# Designing a minibinder against 7,8-dihydroneopterin aldolase

The target is bacterial 7,8-dihydroneopterin aldolase.

Target sequence: MLATIHLKQLRFHGRHGVLPEEAVLGQPWIIDLDLVVDIAHAAATDDLAHTVNYAEVYSLCRDIVTGERFDLIEALANRILSAVLSAHPRVLSATITVHKPHVPIPGDHAGIALTTTLARS

Starting binder: GKKRRARRLLGFLISILKRVNPSAFENSSPKDMVKKFEEIEKKLESGEISVSEILGYDEYGVFDDDDPEEVEKKKKVLLRMFKEAKEMLKEQ

The two are predicted to dock like this:
Amino acid sequence: MLATIHLKQLRFHGRHGVLPEEAVLGQPWIIDLDLVVDIAHAAATDDLAHTVNYAEVYSLCRDIVTGERFDLIEALANRILSAVLSAHPRVLSATITVHKPHVPIPGDHAGIALTTTLARS
Amino acid sequence: GKKRRARRLLGFLISILKRVNPSAFENSSPKDMVKKFEEIEKKLESGEISVSEILGYDEYGVFDDDDPEEVEKKKKVLLRMFKEAKEMLKEQ
């Protein structure tokens, strides 16, 4: 029995981006994470030990976004996905959307987002 | 180059100011934008408006208890961004 756990609209302040001013001033980042997990055993036993602790996934994401620094949104996305799969063997596949609402592009827009998936081979 | 950097700084600065007022620069001419930047610069220099207010930290749940040296560093960066953005707009 496969299920998707959705961690929705995780909001953090981070210093990612290519502009030196982004590294000093920082900006808001919004993260969506979708984790594919086999829940058959956890559902049958009502036991937290057989599922993914999404509070731990939240903290891992927070620590990366707020505590590390990347130039590229692609690098940030890959770092979070790799960390989640490494720390949580029960996650079969993870999809991230990284939102950068305040991109350095003059114009009328709500920013950019990148969606990507990493699966176990 | 220097012009590409200035345009990116203008874009980032507009984005920052829109965090607090999403309609701030609708239909603004370059002259109108320069005037608005000058007004905000003066308020920032005098302390009438704080760095945290400009950056919209409250809106995103960020705590506003930065080290005074960090606040001053951010203020200097913001003021330089205003200067560079205004220079780019005046080169029309």

Every structure and binding outcome here is computed, not measured.

## Helices 1 and 4 and the loop after helix 3

Problem: What happens when binder Phe12, in helix 1, changes to Arg and loop residue Tyr60 to Ile?

Solution: Predicted affinity is lower. Phe12 packs against target Leu19, Glu21, Glu22, Gln27 and Pro104. Arg keeps only Pro104, adding a hydrogen bond to the target's Gly26 backbone. Ile60 touches more of the target's strands but cannot hydrogen-bond to its His102. Either mutation could be responsible, and the starting design remains the running best.

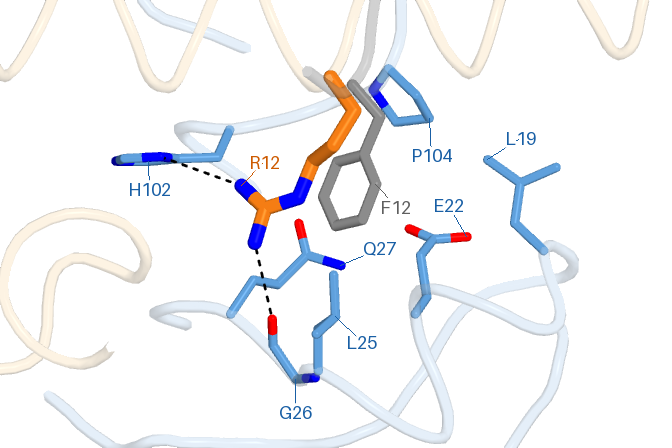
Binder Phe12 to Arg near target Leu19, Glu22 and Pro104, with the old side chain gray, the new one orange and target residues blue. Here and below, any dashes link polar atoms that lie close in one sampled model; the text follows the consensus of the predictions, so the two can differ.

Problem: How does the binder respond to Glu70 to Leu and Met81 to Leu, both in helix 4?

Solution: The predicted effect is negative. Met81 lies against target Glu21 and Leu25, whereas the shorter, branched Leu reaches only Glu21, possibly weakening a hydrophobic patch. Position 70 gives up just a marginal contact with target Arg15.

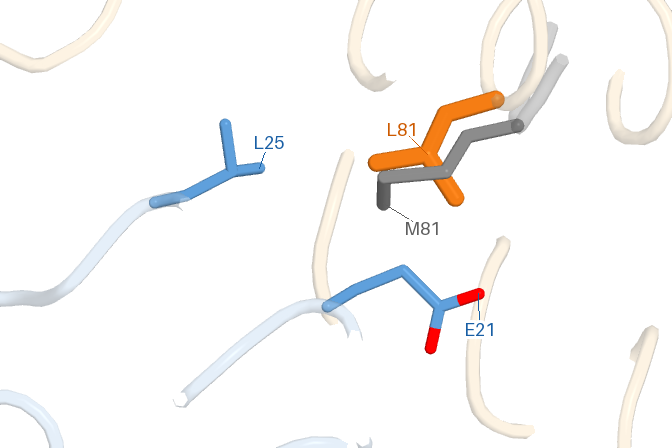
Binder Met81 to Leu beside target Glu21 and Leu25.

Problem: What follows from Ser15 to Gln in helix 1, Tyr57 to Phe in the loop and Arg80 to Ile in helix 4?

Solution: This candidate brings a predicted gain and becomes the running best. Ser15 engages only target His102. The longer Gln gives up those hydrogen bonds but forms others with target His109 and the backbone of Ile105 and Gly107, suggesting that its amide suits this loop. Phe57 trades a hydrogen bond to the target's Leu25 backbone for packing against Gln27 and Pro28. Ile80 abandons a salt bridge to target Glu21, while binder Lys18 gains one to target Asp108. No single mutation can claim the credit, and all three carry forward.

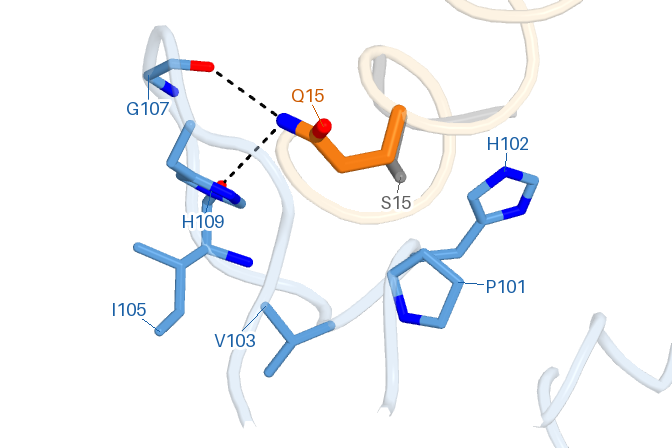
Binder Ser15 to Gln among target His102, Ile105, Gly107 and His109.

Problem: What do binder Phe12 to Glu and Glu70 to Arg do together?

Solution: They are predicted to destabilize the complex severely, and no reliable bound arrangement emerges. Charge repulsion is a plausible cause: Glu replaces a ring lying against the target's acidic Glu21 and Glu22, and Arg replaces a residue that now forms a salt bridge with target Arg15.

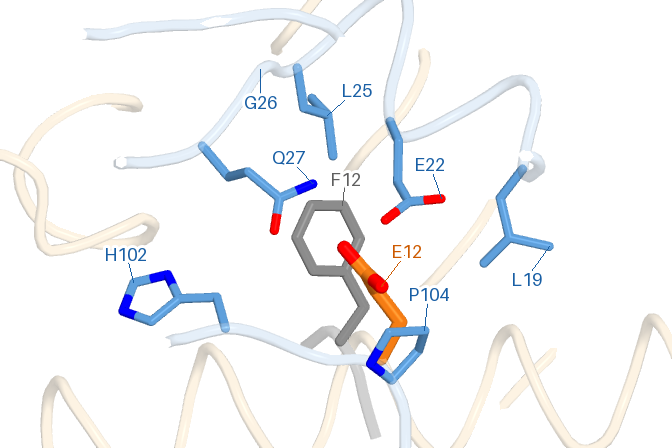
Binder Phe12 to Glu near target Glu22, Gln27 and Pro104.

Problem: What if two arginines in helix 1 become aromatic, Arg8 to Trp and Arg19 to Tyr?

Solution: Predicted affinity is essentially unchanged, so neither is kept. Trp8 rests on target Leu19 as Arg did, while Tyr19 only grazes target His102, where Arg packed. The rings find no new partners.

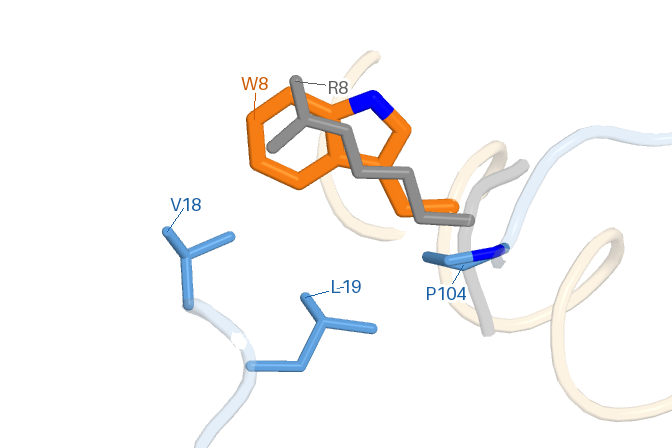
Binder Arg8 to Trp by target Val18, Leu19 and Pro104.

Problem: How does Tyr60 to Met fare alongside Lys74 to Leu and Leu78 to Val in helix 4?

Solution: The result is a large predicted loss, with the binder's placement uncertain. In the running best, Tyr60 covers target Pro28, Ile30 and Pro101, and Lys74 and Leu78 both touch target Leu25. Disturbing two patches at once may outweigh any relief from removing Lys74's positive charge near target Arg15.

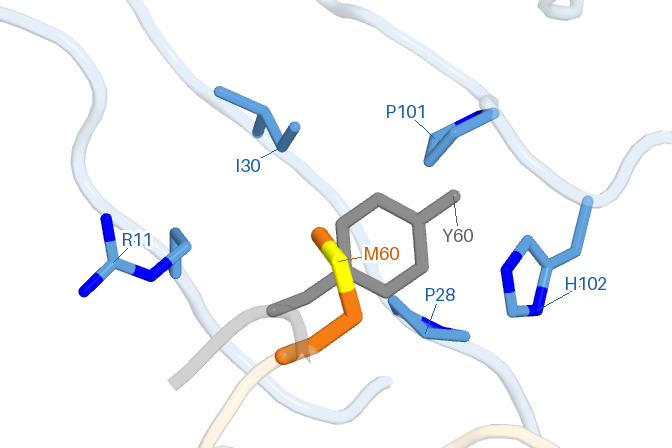
Binder Tyr60 to Met near target Pro28, Ile30 and Pro101.

## Helix 1 and its neighbours along the target's 19–28 and 101–109 stretches

Problem: What comes of Leu9 to Met and Gln15 to Lys in helix 1?

Solution: The pair is expected to reduce affinity sharply. Met9 keeps Leu's contact with target Glu21. Lys15 bonds to the target's His109 backbone but loses Gln's bonds to Ile105 and Gly107, and binder Phe12 slips off target Gln27 and His102. The amine may be a poor substitute for an amide, which both donates and accepts hydrogen bonds.

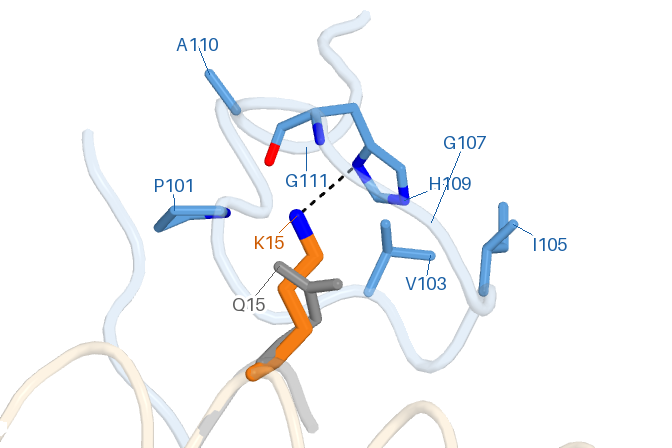
Binder Gln15 to Lys near target Ile105, Gly107 and His109.

Problem: Where do Arg5 to Met and Phe12 to Tyr, both in helix 1, leave the binder?

Solution: Predicted affinity is much lower. Met5 touches target Leu19 but forfeits the salt bridge to Glu21. Tyr12 gains target Leu25 and a hydrogen bond to the Gly26 backbone, while leaving Glu21, Gln27 and His102. Both mutations thus let go of target Glu21, which may be an important anchor.

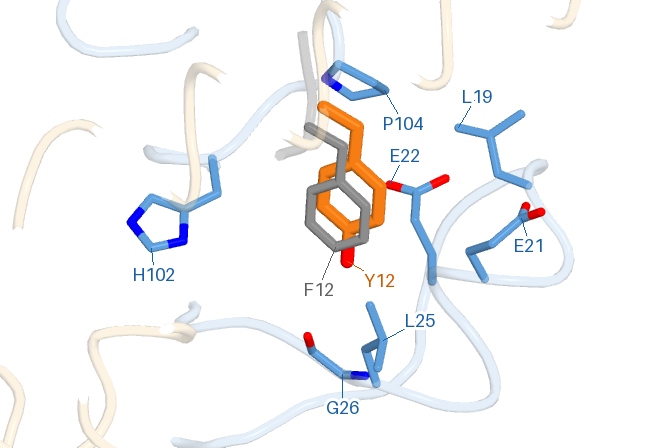
Binder Phe12 to Tyr among target Glu22, Leu25, Gly26 and Pro104.

Problem: What is the effect of Val77 to Pro and Leu78 to Phe in helix 4?

Solution: They are predicted to destabilize the complex. Val77 touches target Glu21, Val24 and Leu25, but Pro retains only Val24 and, lacking a backbone NH, may distort the helix. Phe78 simply takes over Leu's contact with target Leu25.

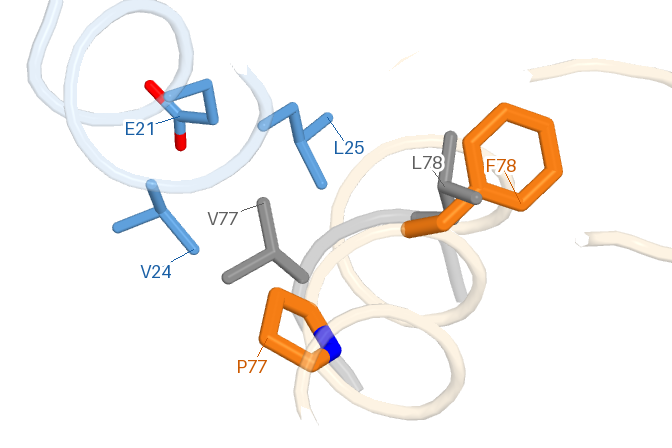
Binder Val77 to Pro and Leu78 to Phe facing target Glu21, Val24 and Leu25.

Problem: What results from Gly11 to His in helix 1, with Tyr60 to Val and Phe63 to Gln in the loop?

Solution: This candidate shows a predicted loss. His11 packs against target residues 104–106, which Gly only brushed, but binder Phe12 leaves target Gln27 and His102. Val60 keeps target Pro28 and exchanges Ile30 and Pro101 for residues 11–13. Gln63 loses a faint contact with target His13. The new packing apparently fails to repay what is displaced.

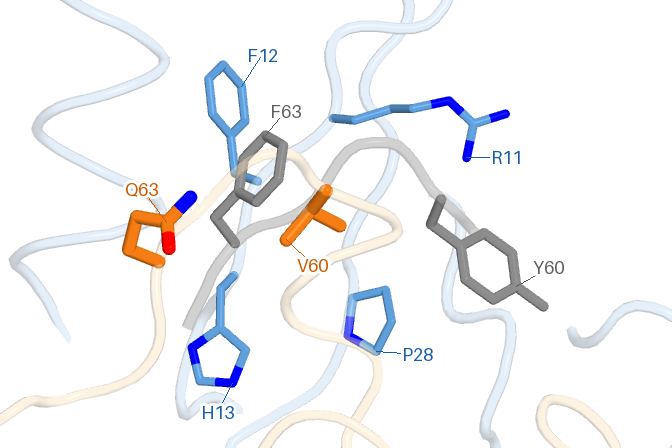
Binder Tyr60 to Val and Phe63 to Gln near target Arg11, Phe12, His13 and Pro28, with the old binder overlaid on the new pose.

Problem: How does binder Phe12 to Trp behave with Glu70 to Arg?

Solution: The combination is expected to reduce affinity. Trp keeps most of Phe's partners, adds target Leu25 and hydrogen-bonds to the target's His102 backbone. Arg70, however, turns a salt bridge with target Arg15 into a meeting of like charges, making it the likelier cause.

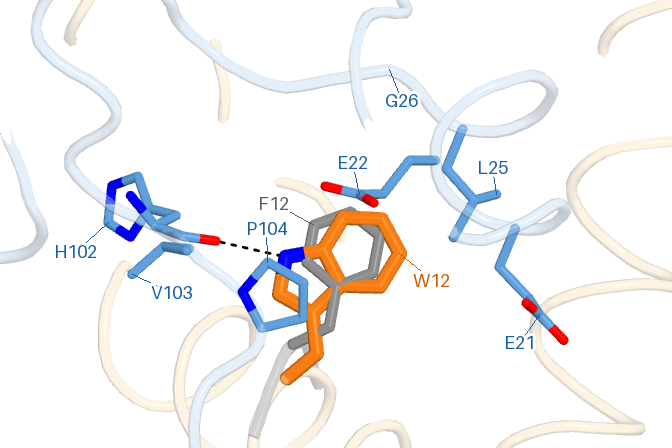
Binder Phe12 to Trp among target Glu21, Leu25, His102 and Pro104.

Problem: What happens with Arg8 to Gln and Arg19 to Glu in helix 1?

Solution: Predicted affinity is higher, and both mutations join the running best. Gln8 preserves the contact with target Leu19. Glu19 adds a hydrogen bond to target His102, where Arg only packed, and a carboxylate is a natural acceptor for a histidine NH. Binder Tyr60 also gains a hydrogen bond to target Arg11, although Gln15 loses one to target His109. The new bonds may explain the gain, but neither mutation is tested alone.

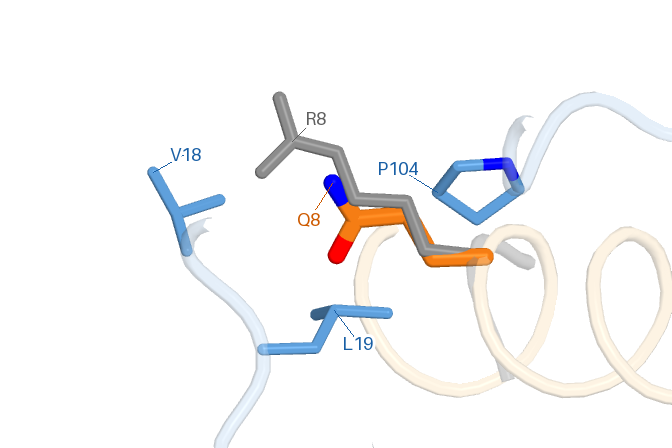
Binder Arg8 to Gln beside target Val18, Leu19 and Pro104.

Problem: What do Phe12 to Trp, Gln15 to Ser and Ile16 to Met, all in helix 1, amount to?

Solution: The predicted effect is about neutral, and the running best stands. Trp12 adds target Leu25 and Val103, plus hydrogen bonds to Gln27 and the His102 backbone. Met16 settles against His102, which Ile scarcely reached. Ser15 bonds to His102 but loses target His109, and the salt bridge from binder Lys18 to target Asp108 disappears. These changes may cancel out.

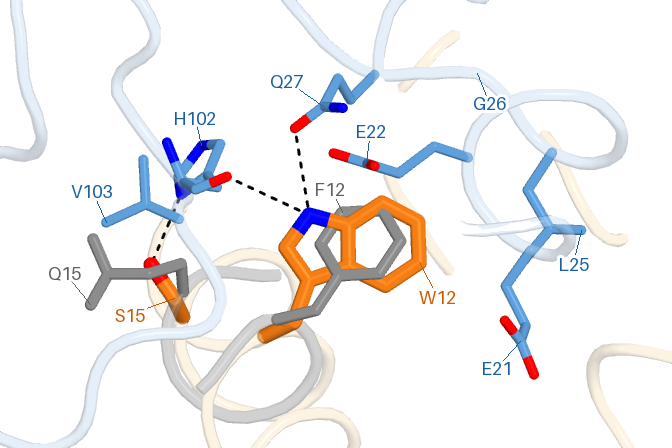
Binder Phe12 to Trp and Gln15 to Ser near target Leu25, Gln27 and His102.

Problem: How do Leu9 to Phe in helix 1 and Glu59 to Phe in the loop affect the complex?

Solution: A predicted loss follows. Phe9 still meets target Glu21, but binder Phe12 no longer does, and binder Leu55 leaves target Leu25, perhaps because the added bulk shifts them. Phe59 finds no lasting partner, whereas Glu lay at the edge of target Arg11.

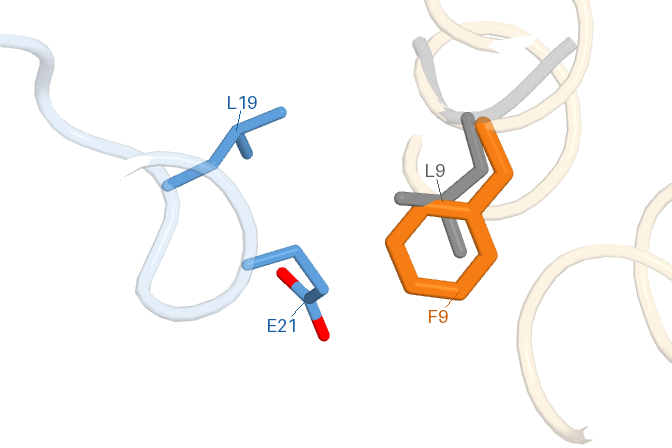
Binder Leu9 to Phe beside target Leu19 and Glu21.

## Position 15 and the target's His102 loop

Problem: What about Gly11 to Ala and Gln15 to Ser in helix 1, with Ser50 to Thr in a loop?

Solution: Predicted affinity is lower. Ala11 packs against target residues 104–106, but binder Arg7 and Leu10 both lose target Pro106, so even a methyl group may nudge the helix away. Ser15 again bonds to target His102 without reaching His109. Position 50 has no consistent contact before or after.

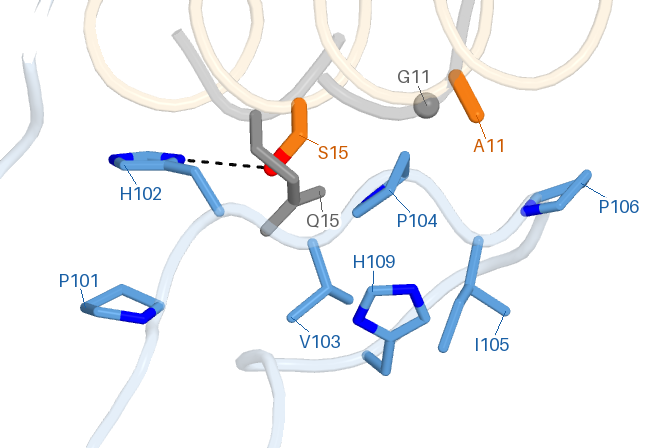
Binder Gln15 to Ser and Gly11 to Ala along target residues 101–106 and His109.

Problem: What is the outcome of binder Gln15 to Tyr, Glu19 to Asp and Tyr60 to Leu?

Solution: The predicted effect is negative. Tyr15 keeps Gln's contacts and adds hydrogen bonds to the target's Gly107 and His109 backbone. However, the shorter Asp19 loses the bond to target His102, Leu60 cannot bond to target Arg11, and the salt bridge from binder Lys18 breaks. These losses may mask any benefit from Tyr15.

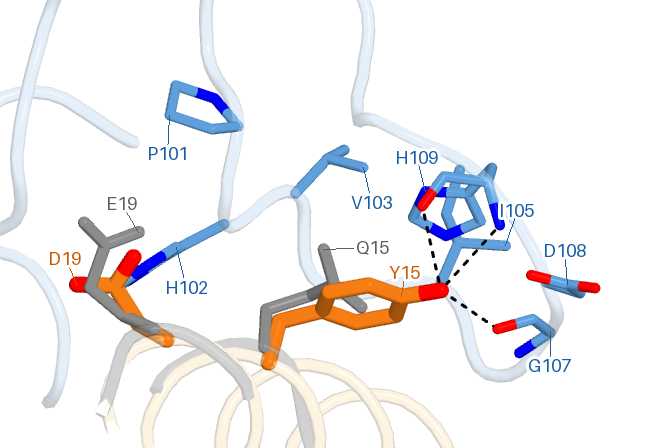
Binder Gln15 to Tyr and Glu19 to Asp near target His102, Gly107 and His109.

Problem: How does the binder take Gln15 to Asn and Lys18 to Tyr in helix 1, plus Tyr60 to Asp?

Solution: This candidate is expected to reduce affinity. Asn15 bonds to the target's Val103 backbone but falls short of His109. Tyr18 replaces the salt bridge to target Asp108 with no stable contact, and Asp60 loses the ring's packing on the target's strands. Binder Glu19 swaps its hydrogen bond to target His102 for a salt bridge to Arg11, apparently without making up the difference.

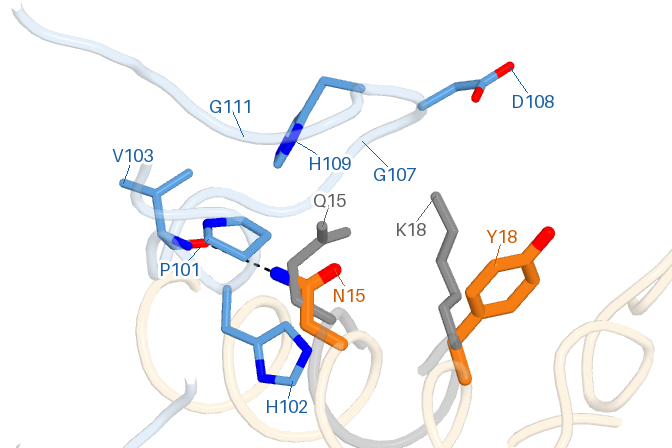
Binder Gln15 to Asn and Lys18 to Tyr near target His102, Asp108 and His109.

Problem: What follows from Gln15 to Leu and Ile16 to Leu in helix 1, with Gly61 to Tyr in the loop?

Solution: Predicted affinity is far lower. Leu15 still touches target His102 but loses the main-chain hydrogen bond to it and the contact with His109. Leu16, like Ile, hardly meets the target. Tyr61 reaches target Pro28, where Gly made no contact, while binder Tyr60 loses its bond to target Arg11. A nonpolar residue at 15 may suit this polar loop poorly, and replacing a flexible glycine could add strain.

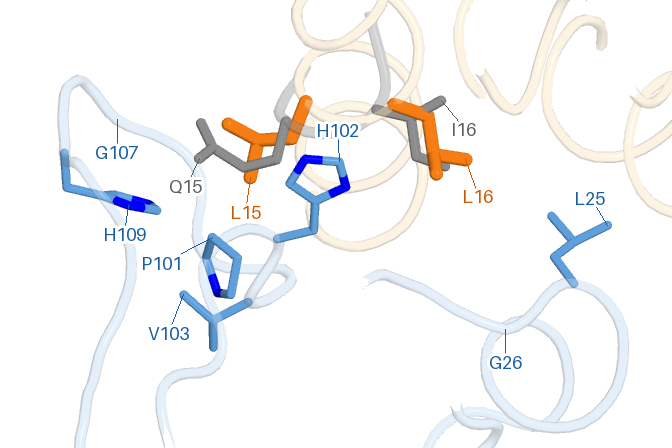
Binder Gln15 to Leu and Ile16 to Leu near target Leu25, His102 and His109.

## What the target wants from a binder

The best design overall carries Arg8 to Gln, Ser15 to Gln, Arg19 to Glu, Tyr57 to Phe and Arg80 to Ile. Its interface is modelled with confidence, and its predicted affinity is higher than the starting binder's.

Final binder: GKKRRARQLLGFLIQILKEVNPSAFENSSPKDMVKKFEEIEKKLESGEISVSEILGFDEYGVFDDDDPEEVEKKKKVLLIMFKEAKEMLKEQ

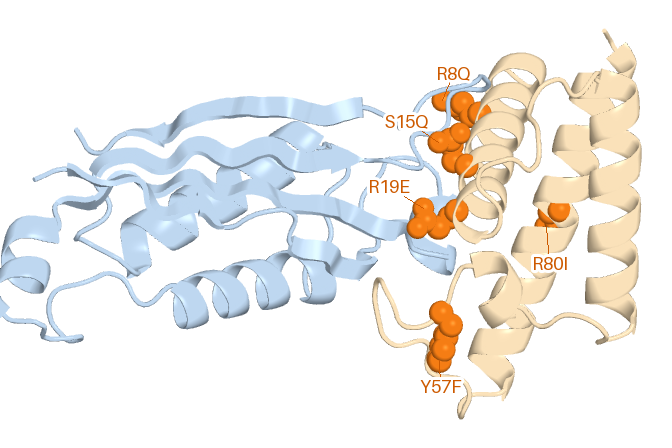
The final complex, with the target pale blue, the binder pale orange and side chains that differ from the start as orange spheres.

Because every candidate combines mutations, preferences at single positions are inferences. The predictions favor a first helix with Phe12 lying among target Glu21, Glu22, Gln27, His102 and Pro104, though Trp may be tolerated. Around it they favor polar residues with enough reach: Arg5 for target Glu21, Gln15 for His102 and His109, Lys18 for Asp108 and Glu19 for His102.

They also favor hydrophobic cover for target Leu25 from binder Leu55, Val77, Leu78 and Met81, and Tyr60 on the target's strands, where it both packs and hydrogen-bonds.

Features to avoid, since they appear only in candidates with predicted losses, are a charge or Tyr at binder position 12, Lys or Leu at 15, a side chain at Gly11, any tested replacement of Tyr60, Pro at 77, and Arg at 70 facing target Arg15.